# Mutating a minibinder against a thiol-specific antioxidant domain

An aspartate, set in a loop between a proline and a cysteine, was the most distinctive residue of this site, placing a negative charge beside a patch of nonpolar side chains. It belongs to the target, an alkyl hydroperoxide reductase subunit C/thiol-specific antioxidant domain-containing protein from an Acidobacteriota bacterium. The binder was a 65-residue minibinder with three helices.

Target sequence: MFLRRWKLSGAAVLFLLVSCGRTSSDSIADFLKNKQAAVFVFLAPDCPLSQNYTRTLNELRTQFQPQRVEFYAVFAADAAVDDFVSHYKITFPVVLDRDFKLADFFGATKTPEVFAVDSNGRGIYKGAIDNWAPELGQHRTVITEHYLLDALNSLVQHEAVRTKQTNAVGCLIERARR

Starting binder: QEEYDITEWMRRFRQNMRFMYRVYRRRGGRRGFRRSLARMLRSFESERRRRRFRRFFRRFLREEQ

Co-folded model of the target and the binder:
Amino acid sequence: MFLRRWKLSGAAVLFLLVSCGRTSSDSIADFLKNKQAAVFVFLAPDCPLSQNYTRTLNELRTQFQPQRVEFYAVFAADAAVDDFVSHYKITFPVVLDRDFKLADFFGATKTPEVFAVDSNGRGIYKGAIDNWAPELGQHRTVITEHYLLDALNSLVQHEAVRTKQTNAVGCLIERARR
Amino acid sequence: QEEYDITEWMRRFRQNMRFMYRVYRRRGGRRGFRRSLARMLRSFESERRRRRFRRFFRRFLREEQ
Repeated sequence: MFLRRWKLSGAAVLFLLVSCGRTSSDSIADFLKNKQAAVFVFLAPDCPLSQNYTRTLNELRTQFQPQRVEFYAVFAADAAVDDFVSHYKITFPVVLDRDFKLADFFGATKTPEVFAVDSNGRGIYKGAIDNWAPELGQHRTVITEHYLLDALNSLVQHEAVRTKQTNAVGCLIERARR
Repeated sequence: QEEYDITEWMRRFRQNMRFMYRVYRRRGGRRGFRRSLARMLRSFESERRRRRFRRFFRRFLREEQ
């Protein structure tokens, strides 16, 4: 029988990797406990566009909280995070992504950048919050595209999300040299 | 249809830069603040936008003195 050859040398290596047990999916599962969805919002205290979106994010969180949608403010290591949260009155949980594990898991590259996932951790939307800032240094007087809002409305109405991805505008997430 | 409000953007930017300057000067002085500025400049995809940002930032620094 050709099926006797379970003793592949790669199996021992795979077993050691599996026994490590430290995957980013475990972290995502904890964020989704008792939630229909979660929005991970990447922010930086020294990013003017992150600063300008704090009120919008608080309002969106308030709007969707009754439908068990949570928001998480994700920051890289920065001593100014507490000052930012206090000054701009962030109303939702803060997560310090000191080792960039959440940024790597989502592929986040900018602030502000949002990643909405359903209760199973499947991505429903990623990108910009809306089209207010088409590029750094410019704001529209009228917002005509509400990407995150539309995605969350479709999710809570059990409808397919029409726009699943946009390009975020913002400051680059830069890594510490280590 | 698509109107851009550069005056309101500059007003918000100035207010936010005052907060950021105060906080980062407390942490790491002018060097820490300038490091954050350099990071923002690398985020612009065009040199035209980087030049505009530098002009606005220089004006901000003059007004804070």

All structures and effects on binding came from a computer model's predictions, and none was measured.

In the starting complex, that aspartate, Asp46, met the binder's first and second helices. The first helix also ran past the target's Pro48, Gln51, Asn52, Asp83 and Tyr88, while the second lay against Cys171 and Leu172. The binder's N-terminal tail followed the target loop from Pro134 to Thr141. Each variant was made from, and compared with, the working design, meaning the best one up to that point.

## Y24K and R27K

Placing lysines at positions 24 and 27 of the first helix left predicted binding about the same. The binder's Tyr24 had packed against the target's Asp46, whereas Lys24 formed a salt bridge with Asp78. Lys27 kept the arginine's contact with target Ala79, adding a hydrogen bond to its backbone and a salt bridge with Asp83.

Lysines complement this acidic surface, but exposed charge pairs compete with water and may bring little net gain. Neither mutation was kept.

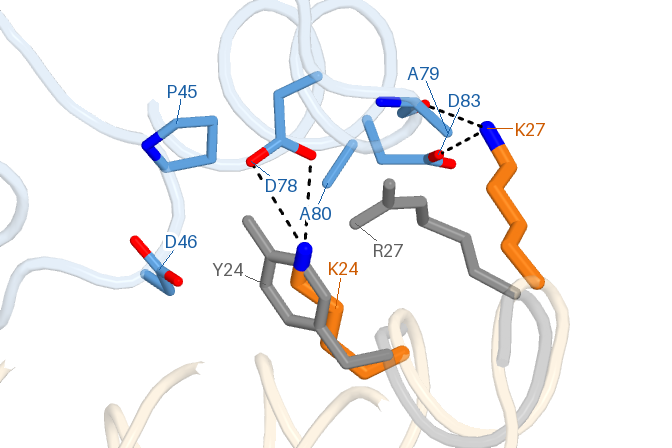
Y24K and R27K near the target's Asp46, Asp78, Ala79 and Asp83, with old side chains in gray, new ones in orange and target residues in blue. Only one of the repeated predictions is pictured each time, with dashes for its possible hydrogen bonds; the description keeps to bonds found in a majority of the models.

## V23K

The V23K variant was a poorer predicted binder. Val23, in the binder's first helix, had packed against the target's Asp83. Lysine kept that contact and formed a salt bridge, but the binder's Arg26 lost its own bridge to the same aspartate. The new charge seems to have displaced an existing partner, so valine stayed.

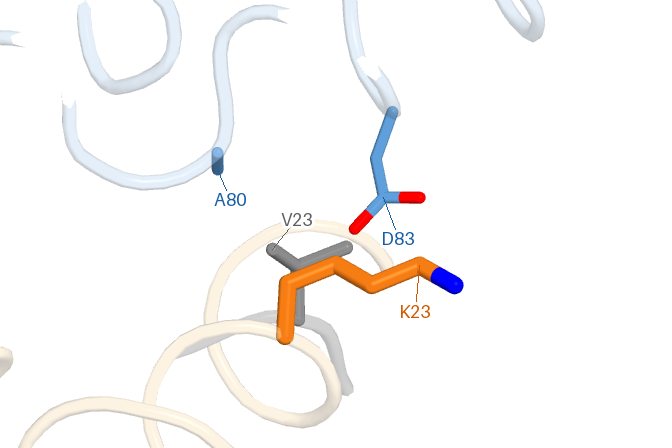
V23K beside the target's Ala80 and Asp83.

## M40F

M40F, in the second helix, was predicted to improve binding. Methionine had rested on the target's Pro48 and Cys171, and phenylalanine touched both while also reaching Leu136. A broad, rigid ring plausibly covered this nonpolar patch more fully than a flexible chain could.

Elsewhere, the binder's Glu2, Tyr4 and Phe53 gained contacts with the target's Arg140, His139 and Gly137, respectively, while Arg12 lost its packing against Asn52. Phe40 entered the working design.

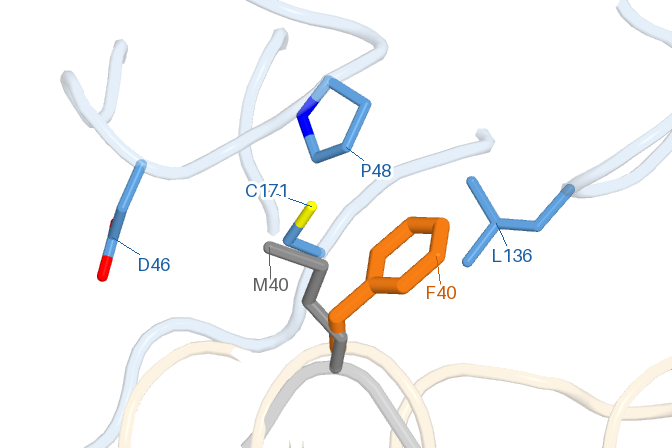
M40F among the target's Pro48, Leu136 and Cys171.

## R12K

With R12K, the score was essentially unchanged. In the working design, Arg12 of the first helix only grazed the target's Asn52 and Trp132, and lysine only grazed Asn52. Exchanging one positive side chain for another probably mattered little with so slight a contact. Arginine was retained.

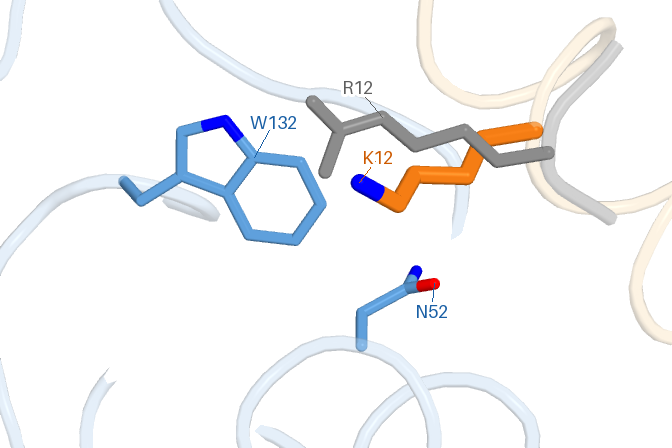
R12K near the target's Asn52 and Trp132.

## S46N

S46N made no appreciable difference to predicted binding. The binder's position 46, in the loop between its second and third helices, hardly reached the target's Glu135 as either serine or asparagine. Binder Arg49 gained a contact with Gly137 and the tail lost some packing, with no net benefit. Serine remained.

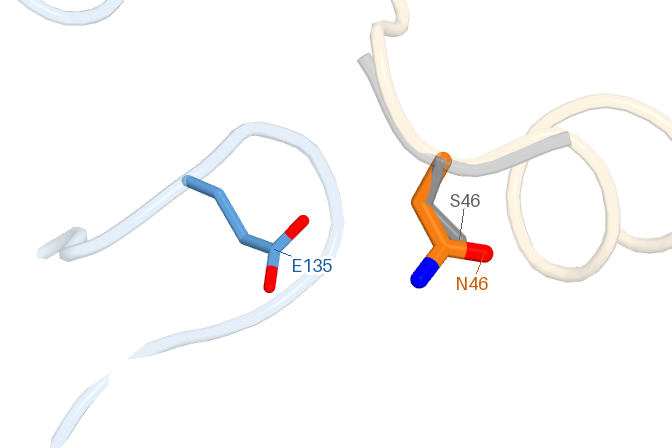
The binder's S46N mutation near the target's Glu135.

## D5T

The tail mutation D5T scored about level with the working design. Asp5 had hydrogen-bonded to the target's His139 through its backbone, whereas threonine merely brushed that residue. The pairing was apparently dispensable in this setting, though giving it up offered no advantage. The mutation was dropped.

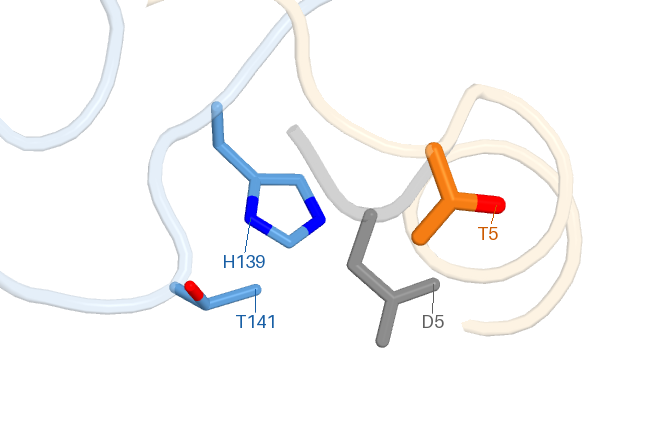
D5T alongside the target's His139 and Thr141.

## E3K

Reversing a charge in the tail with E3K neither improved nor impaired predicted binding. Glu3 had made only glancing contact with the target's Arg140 and Thr141. Lysine was similarly loose, though it also came near His139. A positive charge beside an arginine might be repelled, but this one probably sat too far out to matter. Glutamate stayed.

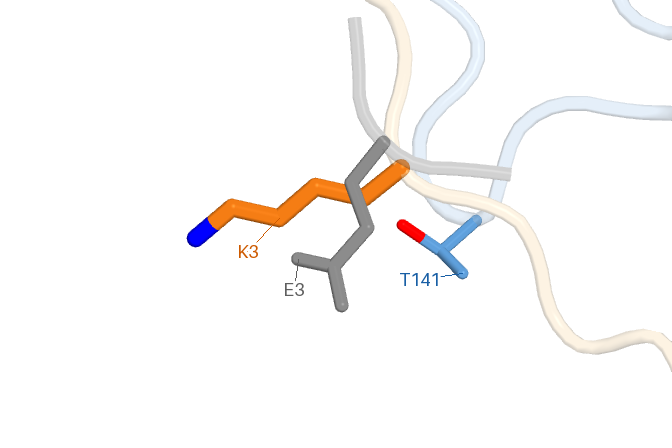
E3K next to the target's Thr141.

## M20T

M20T gave a better predicted binder. Met20, in the first helix, had packed against the target's Pro45 and Asp46. Threonine gave up Pro45, stayed against Asp46 and hydrogen-bonded to Gln51, while the binder's Asn16 lost its bond to that glutamine.

Further along the helix, Tyr24 gained a hydrogen bond to the target's Asp78, and Arg27 packed against Ala79. A short polar side chain may have suited these polar surroundings and let the helix settle more favorably. Thr20 was carried forward with Phe40.

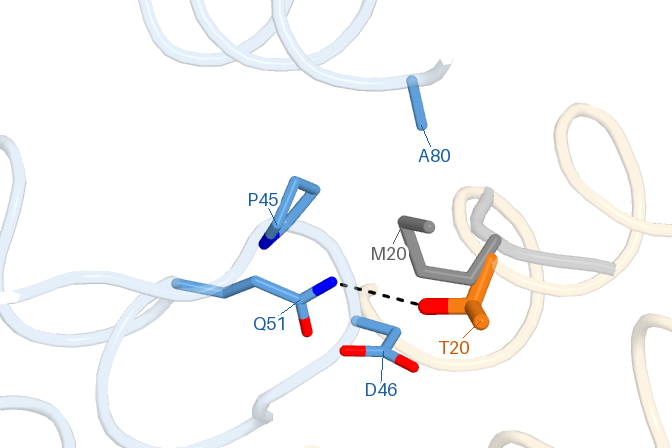
M20T with the target's Pro45, Asp46 and Gln51.

## D5Y and W9T

Together, D5Y and W9T were neutral by the score. In the tail, Tyr5 kept the aspartate's packing against the target's Thr141 but lost its contacts with His139. In the first helix, Trp9 had touched the target's Leu49, Trp132, Gly137 and His139, with a hydrogen bond to the Gly137 backbone. Threonine touched only His139.

The contacts do not explain why so much could be lost without penalty, and the separate effects of the mutations were unknown. Neither was adopted.

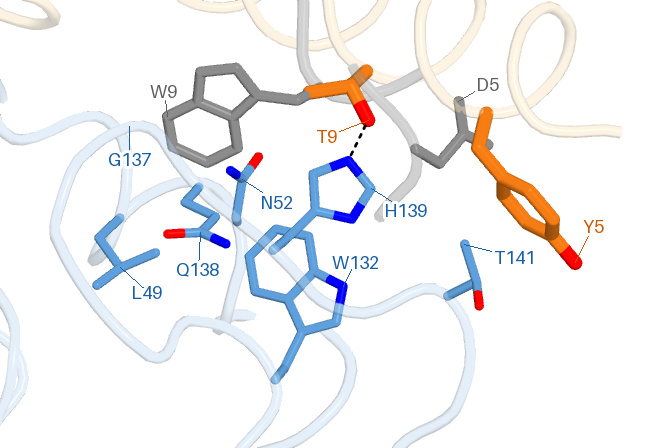
D5Y and W9T near the target's Leu49, Trp132, Gly137, His139 and Thr141.

## F44M

Predicted binding held steady with F44M, in the loop after the binder's second helix. Both side chains packed against the target's Leu136, although the binder's Phe40 lost contact with Cys171 in the variant. A flexible nonpolar residue seemed able to stand in for the ring here. The working design kept phenylalanine.

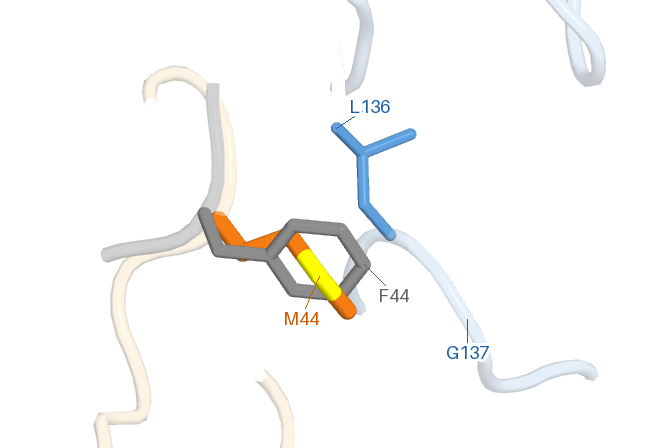
F44M beside the target's Leu136 and Gly137.

## W9F and F13L

The variant combining W9F and F13L, both in the first helix, was superior by the score. Phe9 lay against the target's Gly137, Gln138 and His139, giving up the tryptophan's contacts with Leu49 and Trp132 and its hydrogen bond. Leu13 packed against Pro48, as phenylalanine had.

The tail shifted too. Glu2 gained a backbone hydrogen bond with the target's Thr141 and Glu3 a salt bridge with Arg140, while Asp5 lost a hydrogen bond to His139. Smaller nonpolar residues may have let the helix and tail fit the target loop better, but neither mutation could be credited alone. Both joined the working design.

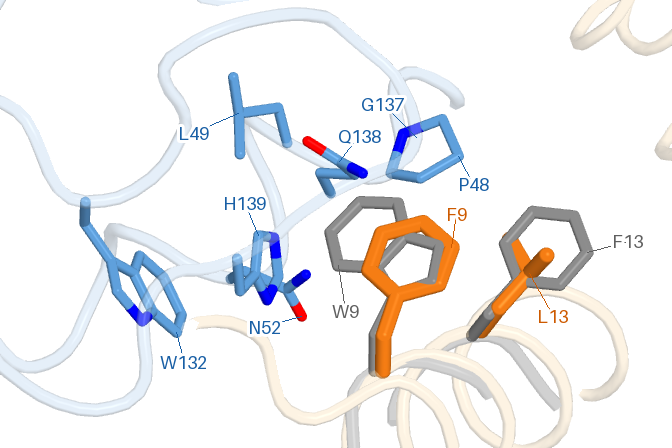
W9F and F13L with the target's Pro48, Trp132, Gly137, Gln138 and His139.

## S43Q

S43Q was predicted to impair binding. Ser43, in the second helix, had packed against the target's Cys171 and hydrogen-bonded to the backbone of Leu172. Glutamine preserved both interactions and added packing against Leu172.

Elsewhere, binder Arg39 gained a salt bridge with Glu174, but Arg12 lost Asn52, and Tyr24 left Asp78 and Ala80 to hydrogen-bond with Asp46. The longer side chain may have nudged the binder into a less favorable position. Serine was kept.

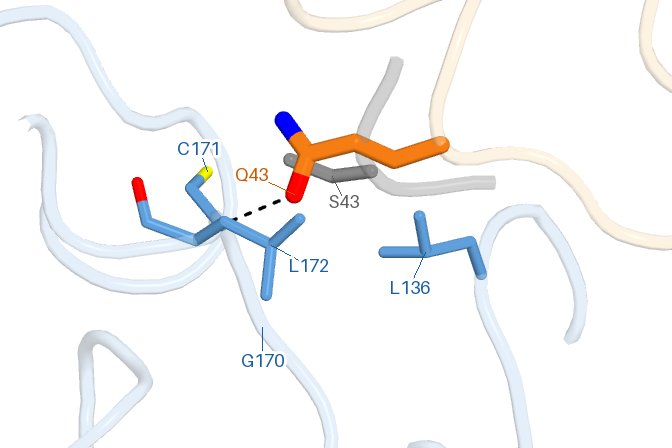
S43Q against the target's Gly170, Cys171 and Leu172.

## S43Q and F44M

Pairing S43Q with F44M produced a variant that was inferior by the score. Gln43 kept the serine's interactions and also packed against the target's Leu136 and Leu172. Met44 held on to Leu136 but lost the phenylalanine's contact with Gly137. The binder's Tyr24 again switched from Asp78 to Asp46, and Arg12 lost Asn52 and Trp132.

Since S43Q had scored lower alone and F44M had been neutral in an earlier design, glutamine was the likelier cause. Both were discarded.

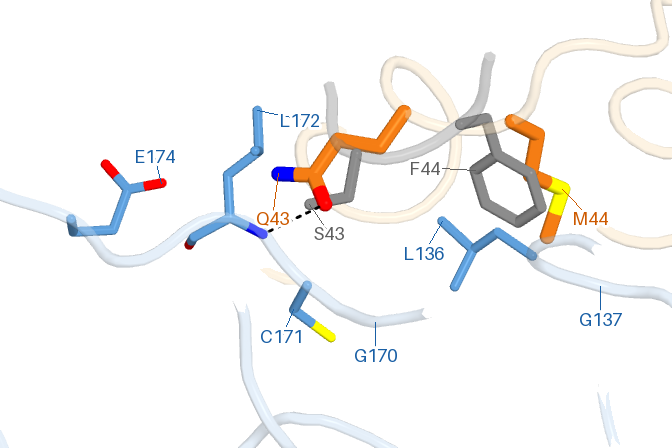
S43Q and F44M near the target's Leu136, Gly137, Cys171 and Leu172.

## S36V

A poorer predicted binder resulted from S36V, in the second helix. Serine had hydrogen-bonded to the target's Asp46, whereas valine could only pack against it. Covering a carboxylate with a nonpolar group while removing its hydrogen-bond partner was probably costly. The binder's Glu2 and Glu3 also lost their hydrogen bond to Thr141 and salt bridge with Arg140, respectively. Ser36 remained.

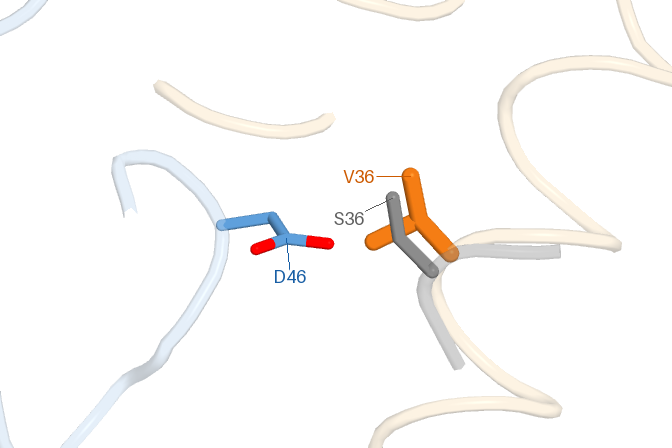
S36V facing the target's Asp46.

## N16H

The N16H mutation, in the first helix, impaired predicted binding. Asparagine had packed against the target's Gln51 and hydrogen-bonded to Asn52 and Tyr88. Histidine kept all of this and added packing against Asn52 and Tyr88, so local contacts did not explain the decline.

The binder's tail, however, lost polar links to the target's His139, Arg140 and Thr141. The bulkier ring may have shifted the helix and the tail attached to it. Asparagine was retained.

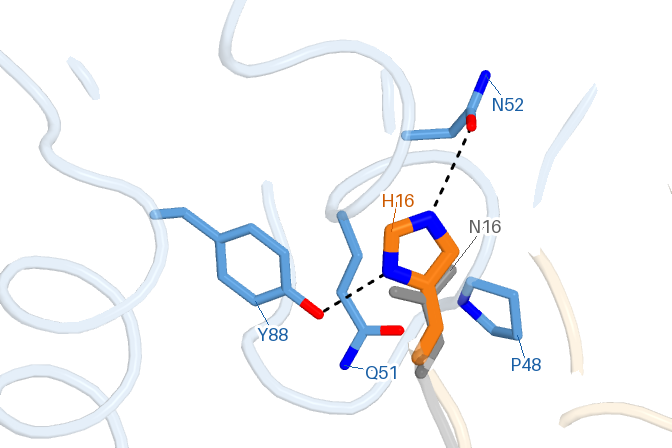
N16H among the target's Gln51, Asn52 and Tyr88.

## F19H

F19H left the score about where it was. Phe19, in the first helix, had packed against the target's Asp83, Phe84, His87 and Tyr88, while histidine touched only the last two. A more polar ring appeared to be tolerated here.

The binder's Tyr24 moved from Asp78 to Asp46, as in the S43Q variants, suggesting that this switch was not enough to explain their decline. Phenylalanine stayed.

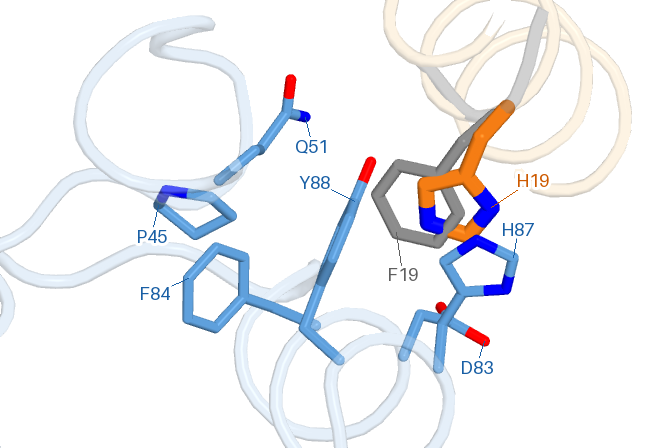
F19H beside the target's Asp83, Phe84, His87 and Tyr88.

## The final design

The best design carried W9F, F13L, M20T and M40F. It was a far better predicted binder than the starting sequence, and its interface was modelled with confidence.

Final binder: QEEYDITEFMRRLRQNMRFTYRVYRRRGGRRGFRRSLARFLRSFESERRRRRFRRFFRRFLREEQ

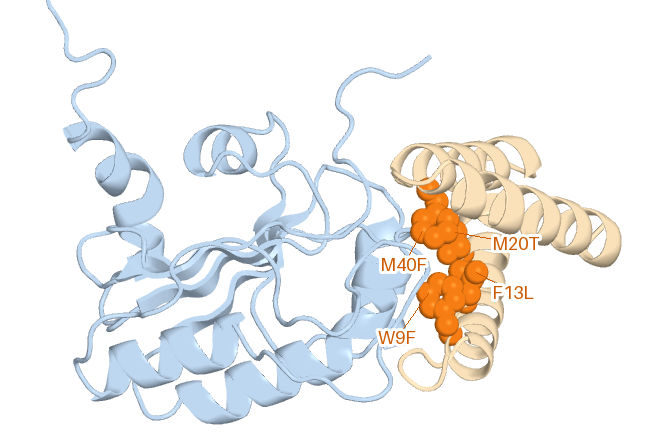
The whole final complex, with the target in pale blue, the binder in pale orange and side chains that differ from the start as orange spheres.

## What this target wants from a binder

The predictions favored nonpolar cover for the target's Pro48, Leu136 and Cys171, with an aromatic ring at binder position 40 and a nonpolar neighbor at 44. Phenylalanine at 9 and leucine at 13 were favored as a pair, lying against the Gly137 to His139 stretch and Pro48, respectively.

At polar sites, the predictions favored compact hydrogen-bonding side chains on the binder: Ser36 for Asp46, Thr20 for Gln51, Asn16 for Asn52 and Tyr88, and Ser43 for the Leu172 backbone. The binder's Arg26, Arg27, Arg39, Arg42 and Arg49 met the surrounding acidic residues, although their individual value was not established. Binder positions 3, 5, 12, 19 and 46 tolerated the substitutions tried.

The changes to avoid, by these predictions, were a larger residue at 16 or 43, a nonpolar one at 36, and a lysine at 23 competing for an aspartate that already had a partner. Extra contacts alone were an unreliable guide to better predicted binding.